Engineer: The target is the diversity-generating retroelement protein Avd: MKELKIINDFYNLLKWYGNLLSKFPRNHRYALGLRIENTLYDILELLIGQKAQPRSTQLLSKASVKLDMLRFLVRLTFELKLISPAQHHAFVEQIDNIGKQLGGWLRSLQR

The starting nanobody, numbered sequentially along its chain, is: QVQLVESGGGLVQAGGSLRLSCAASESTGIILRMGWFRQAPGPEREFVATILWRSGITYYRNSVKGRFTISRDNAKNTVYLQMNNMKPEDTAVYYCAAIVLRTGRGPSLNRYWGQGTQVTVSS

Analyst: All structures and binding outcomes here are computed estimates, not measurements.

Engineer: The first round changes the binder's Y to R at position 59 and R to L at 102. Y59 rests against target Q53 and L59, while R102 has no stable contact. Is that enhancing, neutral or detrimental?

Analyst: Enhancing, by prediction, so both enter the working design. R59 keeps only target Q53, and L102 makes no lasting contact. The contacts don't explain the gain, and neither substitution can be credited alone.

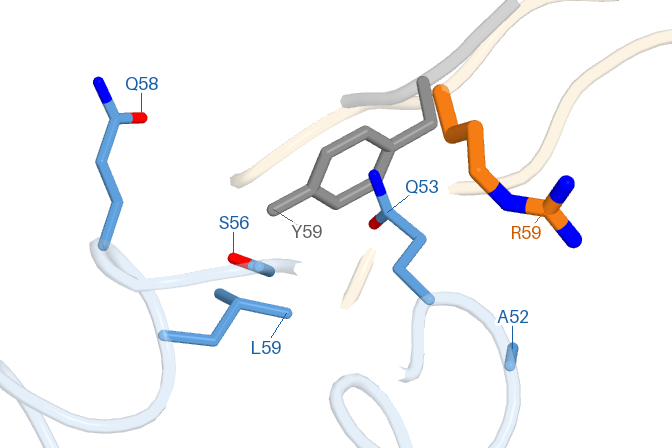
Y to R at position 59 near target Q53 and L59, with the old side chain gray, the new one orange and target residues blue. Throughout, dashed lines are the polar contacts of just the one model drawn; the text counts only contacts that most of the models share.

Engineer: Next come I to S at position 57 and R to Y at 59, both in CDR2. I57 touches target L59 and K62, and R59 meets target Q53. How does binding shift?

Analyst: Sharply downward in the model, with no reliable pose. Serine may remove useful nonpolar packing, though the reversal at 59 could contribute.

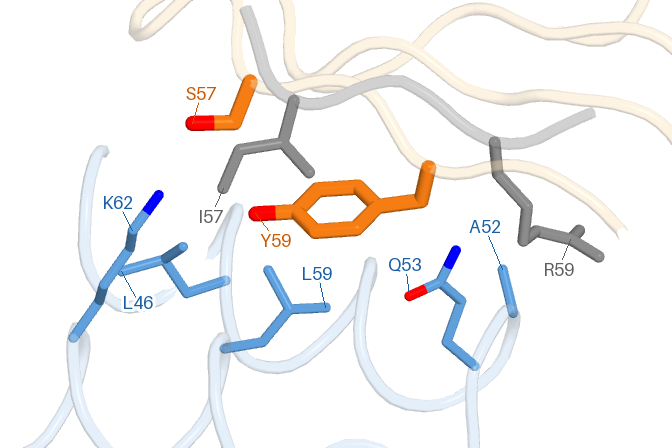
I to S at position 57 and R to Y at 59, near target Q53, L59 and K62.

Engineer: Do I to L at position 30 and S to T at 108 strengthen binding? I30 lies against target Y41, and S108 grazes target Y11.

Analyst: No, predicted binding is weaker. L30 still meets target Y41, and T108's backbone hydrogen-bonds to target Y11, so the contacts leave the decline unexplained.

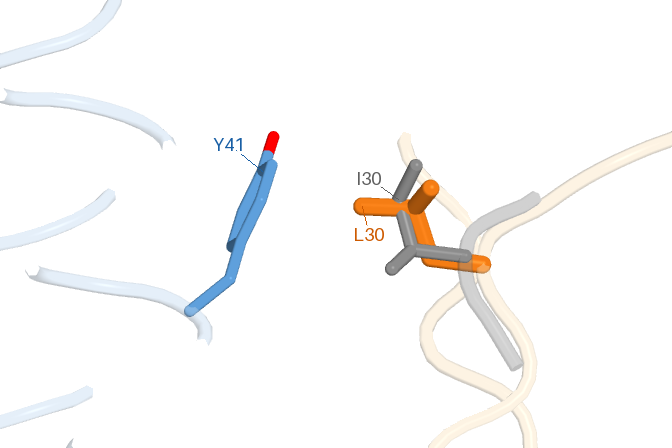
I to L at position 30 beside target Y41.

Engineer: Take L to Y at position 32 and L to H at 52. L32 contacts target L44, E45 and I48, and L52 contacts target E45 and G49. Tightened or loosened?

Analyst: Greatly loosened, by the look of the prediction, and the binder has no dependable placement. Both leucines sit against a target helix, where rigid rings may fit poorly.

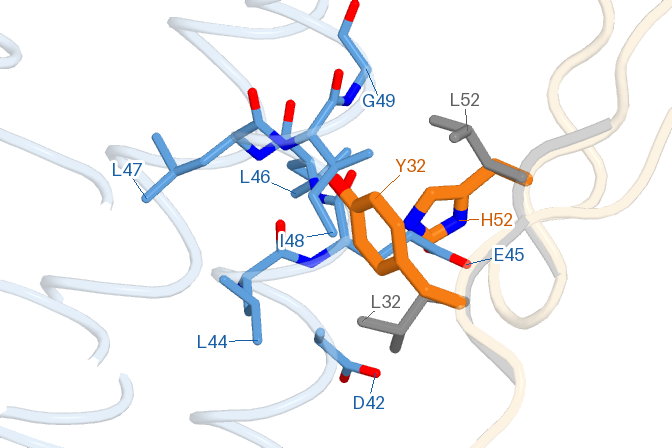
L to Y at position 32 and L to H at 52, overlaid on the earlier pose near target E45, I48 and G49.

Engineer: Evaluate R to E at position 54. This CDR2 arginine hydrogen-bonds to target N38, lies against Y41 and E45, and forms a salt bridge with D42. Its backbone also bonds to E45.

Analyst: A far worse predicted binder, without a trustworthy pose. Glutamate reverses the charge and is probably repelled by target D42 and E45.

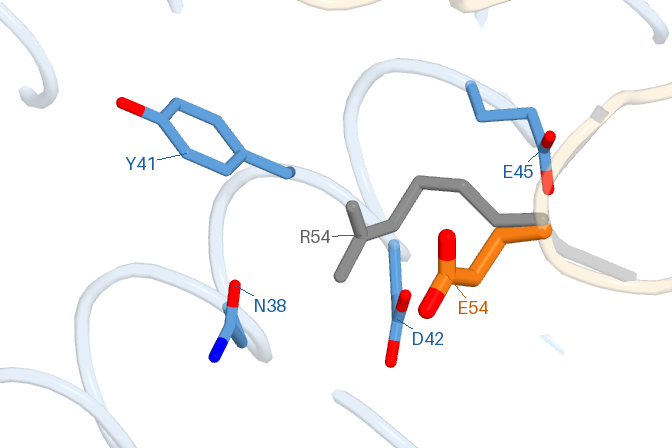
R to E at position 54, overlaid on the earlier pose near target N38, Y41, D42 and E45.

Engineer: Is R to S at position 54 with P to L at 107 a downgrade? R54 holds that same network, while P107 touches target Y11 and K15 and makes a backbone hydrogen bond to Y11.

Analyst: Yes, a large predicted downgrade, leaving the pose uncertain. Serine cannot supply the salt bridge, but losing proline's rigidity in CDR3 may also matter.

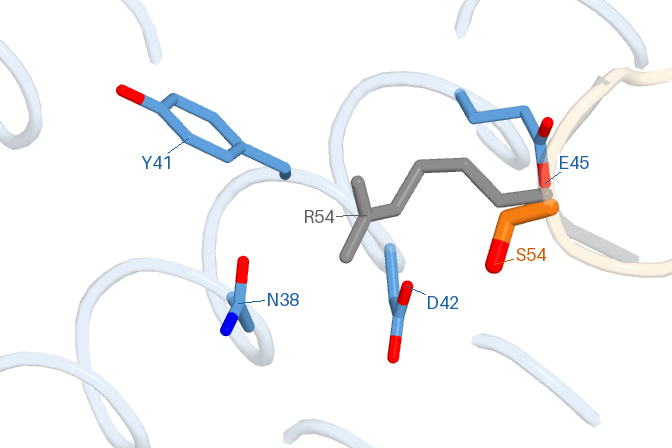
R to S at position 54, overlaid on the earlier pose near target N38, D42 and E45.

Engineer: Classify S to D at position 55 with P to Y at 107. S55 hydrogen-bonds to target E45 through both backbone and side chain, and P107 meets target Y11 and K15.

Analyst: Strongly detrimental, as computed, with no credible placement. Aspartate would put a negative charge beside target E45, and tyrosine could reshape CDR3. Their effects can't be separated.

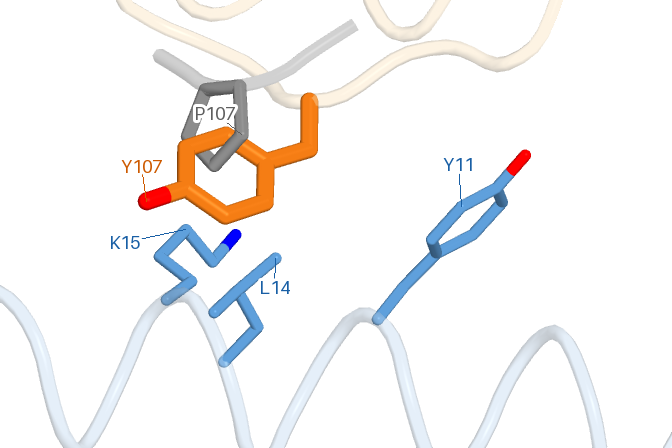
P to Y at position 107 near target Y11, L14 and K15.

Engineer: How does binding shift with I to T at position 30 alone, where isoleucine leans on target Y41?

Analyst: It is predicted to shift far downward. T30 only brushes Y41, and binder R54 loses its hydrogen bond to the backbone of target N38. Hydrophobic packing from CDR1 may help position that arginine.

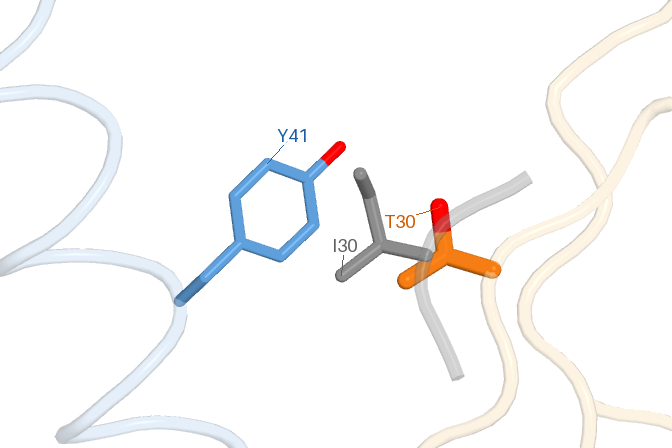
I to T at position 30 beside target Y41.

Engineer: Does L to N at position 32 give stronger binding? The leucine touches target L44, E45 and I48.

Analyst: Yes, stronger binding is predicted, and N32 joins the working design. It hydrogen-bonds to the backbone of target E45 and still contacts I48. Binder R59 gains a bond to target A52's backbone, while binder L101 and T103 gain packing with target I48 and Y11, respectively. Binder L52 loses target G49, and binder I99 loses target I48. A compact amide seems to suit this helix, perhaps letting the loops settle differently.

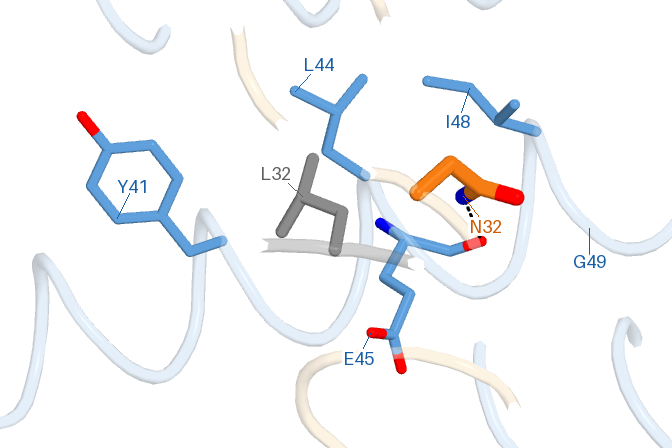
L to N at position 32 near target L44, E45 and I48.

Engineer: Now R to K at position 54 and T to F at 103. R54 engages target N38, Y41, D42 and E45, and T103 touches target Y11. Tightened or loosened?

Analyst: Much loosened, in the model. K54 keeps the salt bridge, its backbone bond and contact with target Y41, but loses the bond to target N38 and packing against E45. F103 still meets target Y11. Positive charge alone may be insufficient, although phenylalanine's bulk could also be responsible.

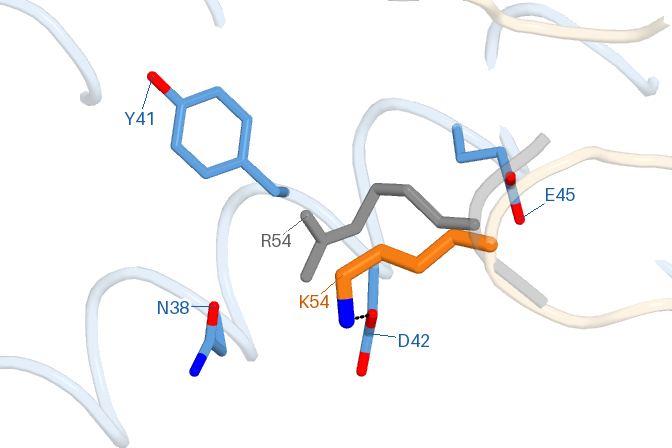
R to K at position 54 near target N38, Y41, D42 and E45.

Engineer: Evaluate T to S at position 103, the threonine against target Y11. Better, worse or equivalent?

Analyst: About equivalent by prediction, so T103 stays. Serine only skims Y11, suggesting that this packing contributes little.

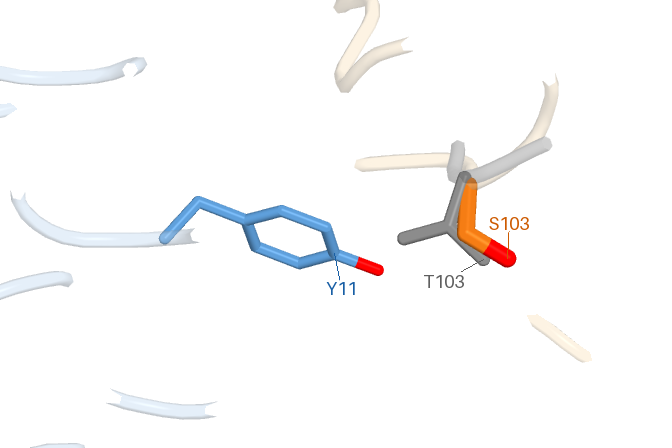
T to S at position 103 beside target Y11.

Engineer: Is L to V at position 109 a downgrade? L109 contacts target E3, I48 and K51, and its backbone bonds to E3.

Analyst: No, essentially a lateral move in predicted binding, and L109 stays. Valine loses target K51 but keeps the rest, while binder R33 gains packing with target A52. The shorter hydrophobic side chain apparently suffices.

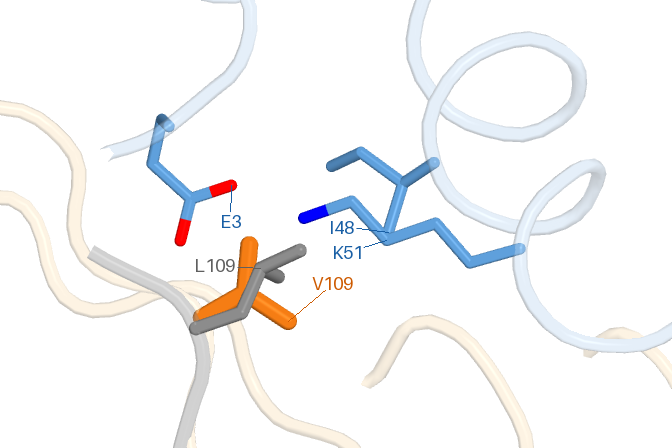
L to V at position 109 near target E3, I48 and K51.

Engineer: Classify R to K at position 33 with R to Y at 54. R33 lightly touches target I48, G49 and A52, and R54 holds its network around target D42.

Analyst: Severely detrimental, as modelled, with no settled pose. Tyrosine cannot replace the salt bridge, a plausible cause, though K33 is not tested separately.

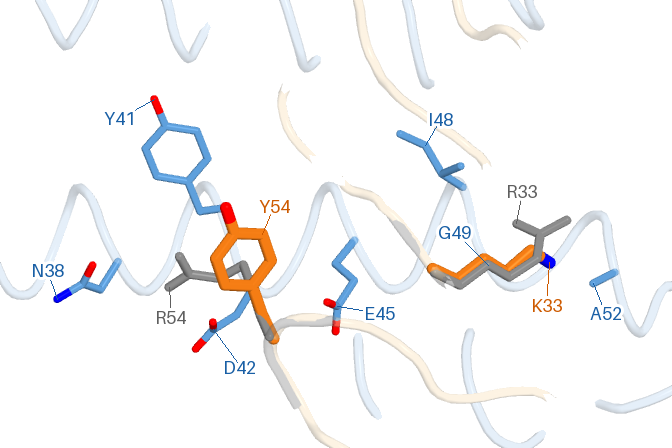
R to K at position 33 and R to Y at 54, overlaid on the earlier pose near target D42, E45, I48 and A52.

Engineer: How does binding shift with R to G at position 54 and T to P at 103? The old residues meet the target's D42 patch and Y11, respectively.

Analyst: Steeply downward by prediction, and no convincing pose emerges. Glycine removes the whole side chain, while proline may distort CDR3.

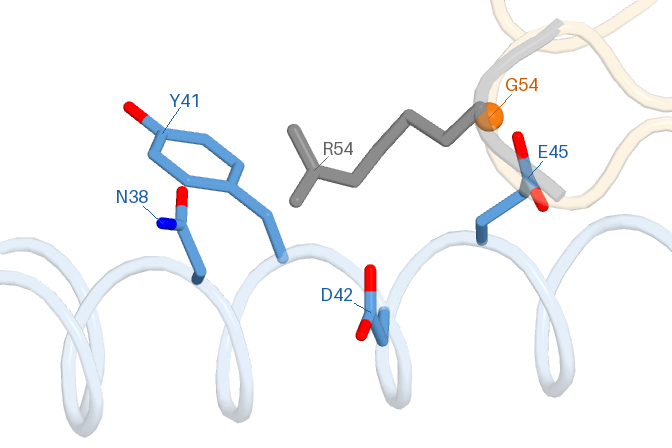
R to G at position 54, overlaid on the earlier pose near target N38, D42 and E45.

Engineer: Do L to H at position 52 and R to V at 54 strengthen binding? L52 now touches target E45 and L59, beside R54's network.

Analyst: No, predicted binding is far weaker. The pose changes, with H52 against target L34 and V54 against target L14 and G18. This suggests that CDR2 no longer anchors the original arrangement.

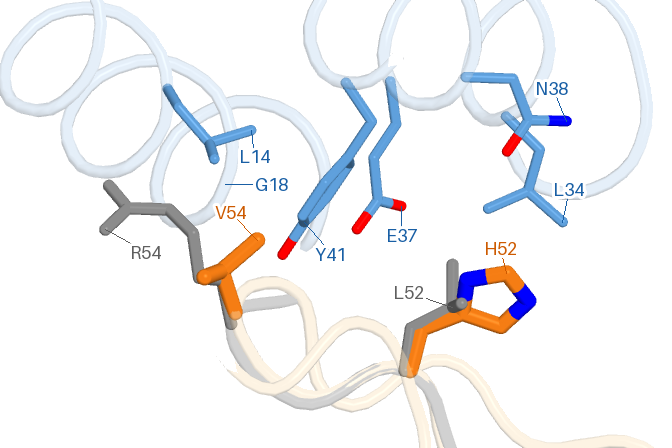
L to H at position 52 and R to V at 54 near target L14, G18 and L34, with the old binder overlaid on the new pose.

Engineer: Consider R to S at position 54 with R to Y at 59. R54 pairs with target D42, while R59 bonds to target A52's backbone and touches Q53. Tightened or loosened?

Analyst: Greatly loosened, as computed, with the placement unresolved. Losing both arginines probably strips polar contacts from two parts of the site.

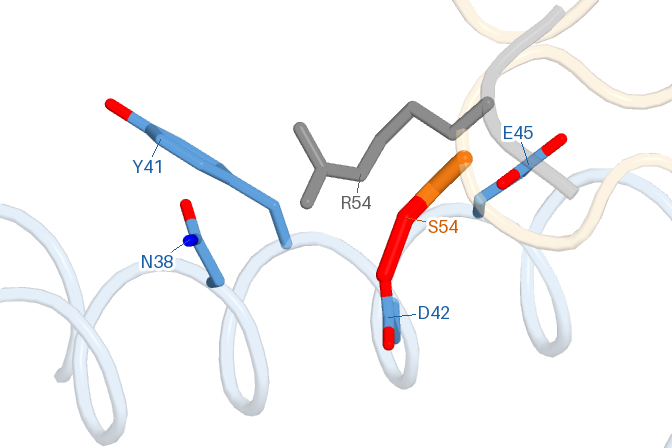
R to S at position 54 near target N38, Y41, D42 and E45.

Engineer: Evaluate L to P at position 52 with R to K at 59. L52 meets target E45 and L59, and R59 meets target A52 and Q53.

Analyst: A much worse predicted binder, lacking a reliable pose. Proline may bend the CDR2 backbone that grips target E45, though lysine's share is unknown.

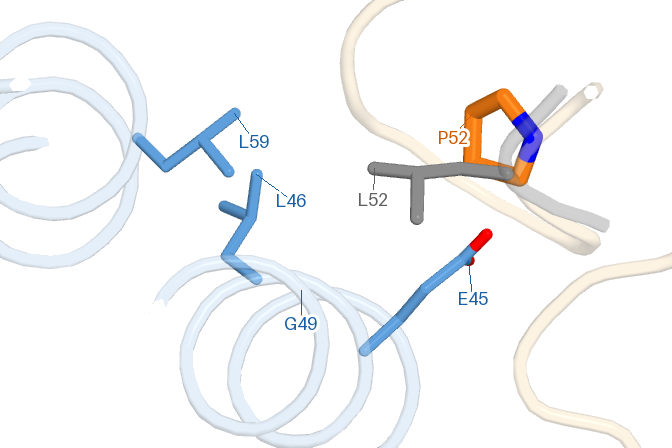
L to P at position 52 near target E45, G49 and L59.

Engineer: Which design comes out best?

Analyst: The one carrying L to N at position 32, Y to R at 59 and R to L at 102. It has a confidently modelled interface and is predicted to bind far better than the start: QVQLVESGGGLVQAGGSLRLSCAASESTGIINRMGWFRQAPGPEREFVATILWRSGITRYRNSVKGRFTISRDNAKNTVYLQMNNMKPEDTAVYYCAAIVLLTGRGPSLNRYWGQGTQVTVSS

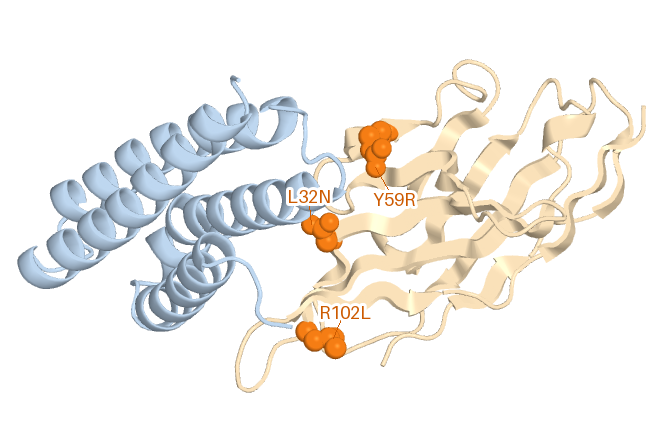
The final complex, with the target pale blue, the binder pale orange and side chains that differ from the start as orange spheres.

Engineer: What does this target want from a binder?

Analyst: The predictions favor a CDR2 that complements the target helix carrying N38, Y41, D42 and E45. That means arginine at binder position 54, backbone hydrogen bonds from 53 through 55 to target E45, a small hydroxyl at 55, and nonpolar packing from 52 and 57. They also favor isoleucine at 30 against target Y41, a compact amide at 32, and arginine at 59, whose benefit is seen only alongside L102. In CDR3, P107 covers target Y11, while 103 and 109 tolerate slightly smaller side chains.

They disfavor threonine at 30 and every tested variant lacking R54, although only the charge reversal isolates that position. Paired substitutions also caution against an acid at 55, a bulky ring at 32, histidine or proline at 52, serine at 57, and replacing P107.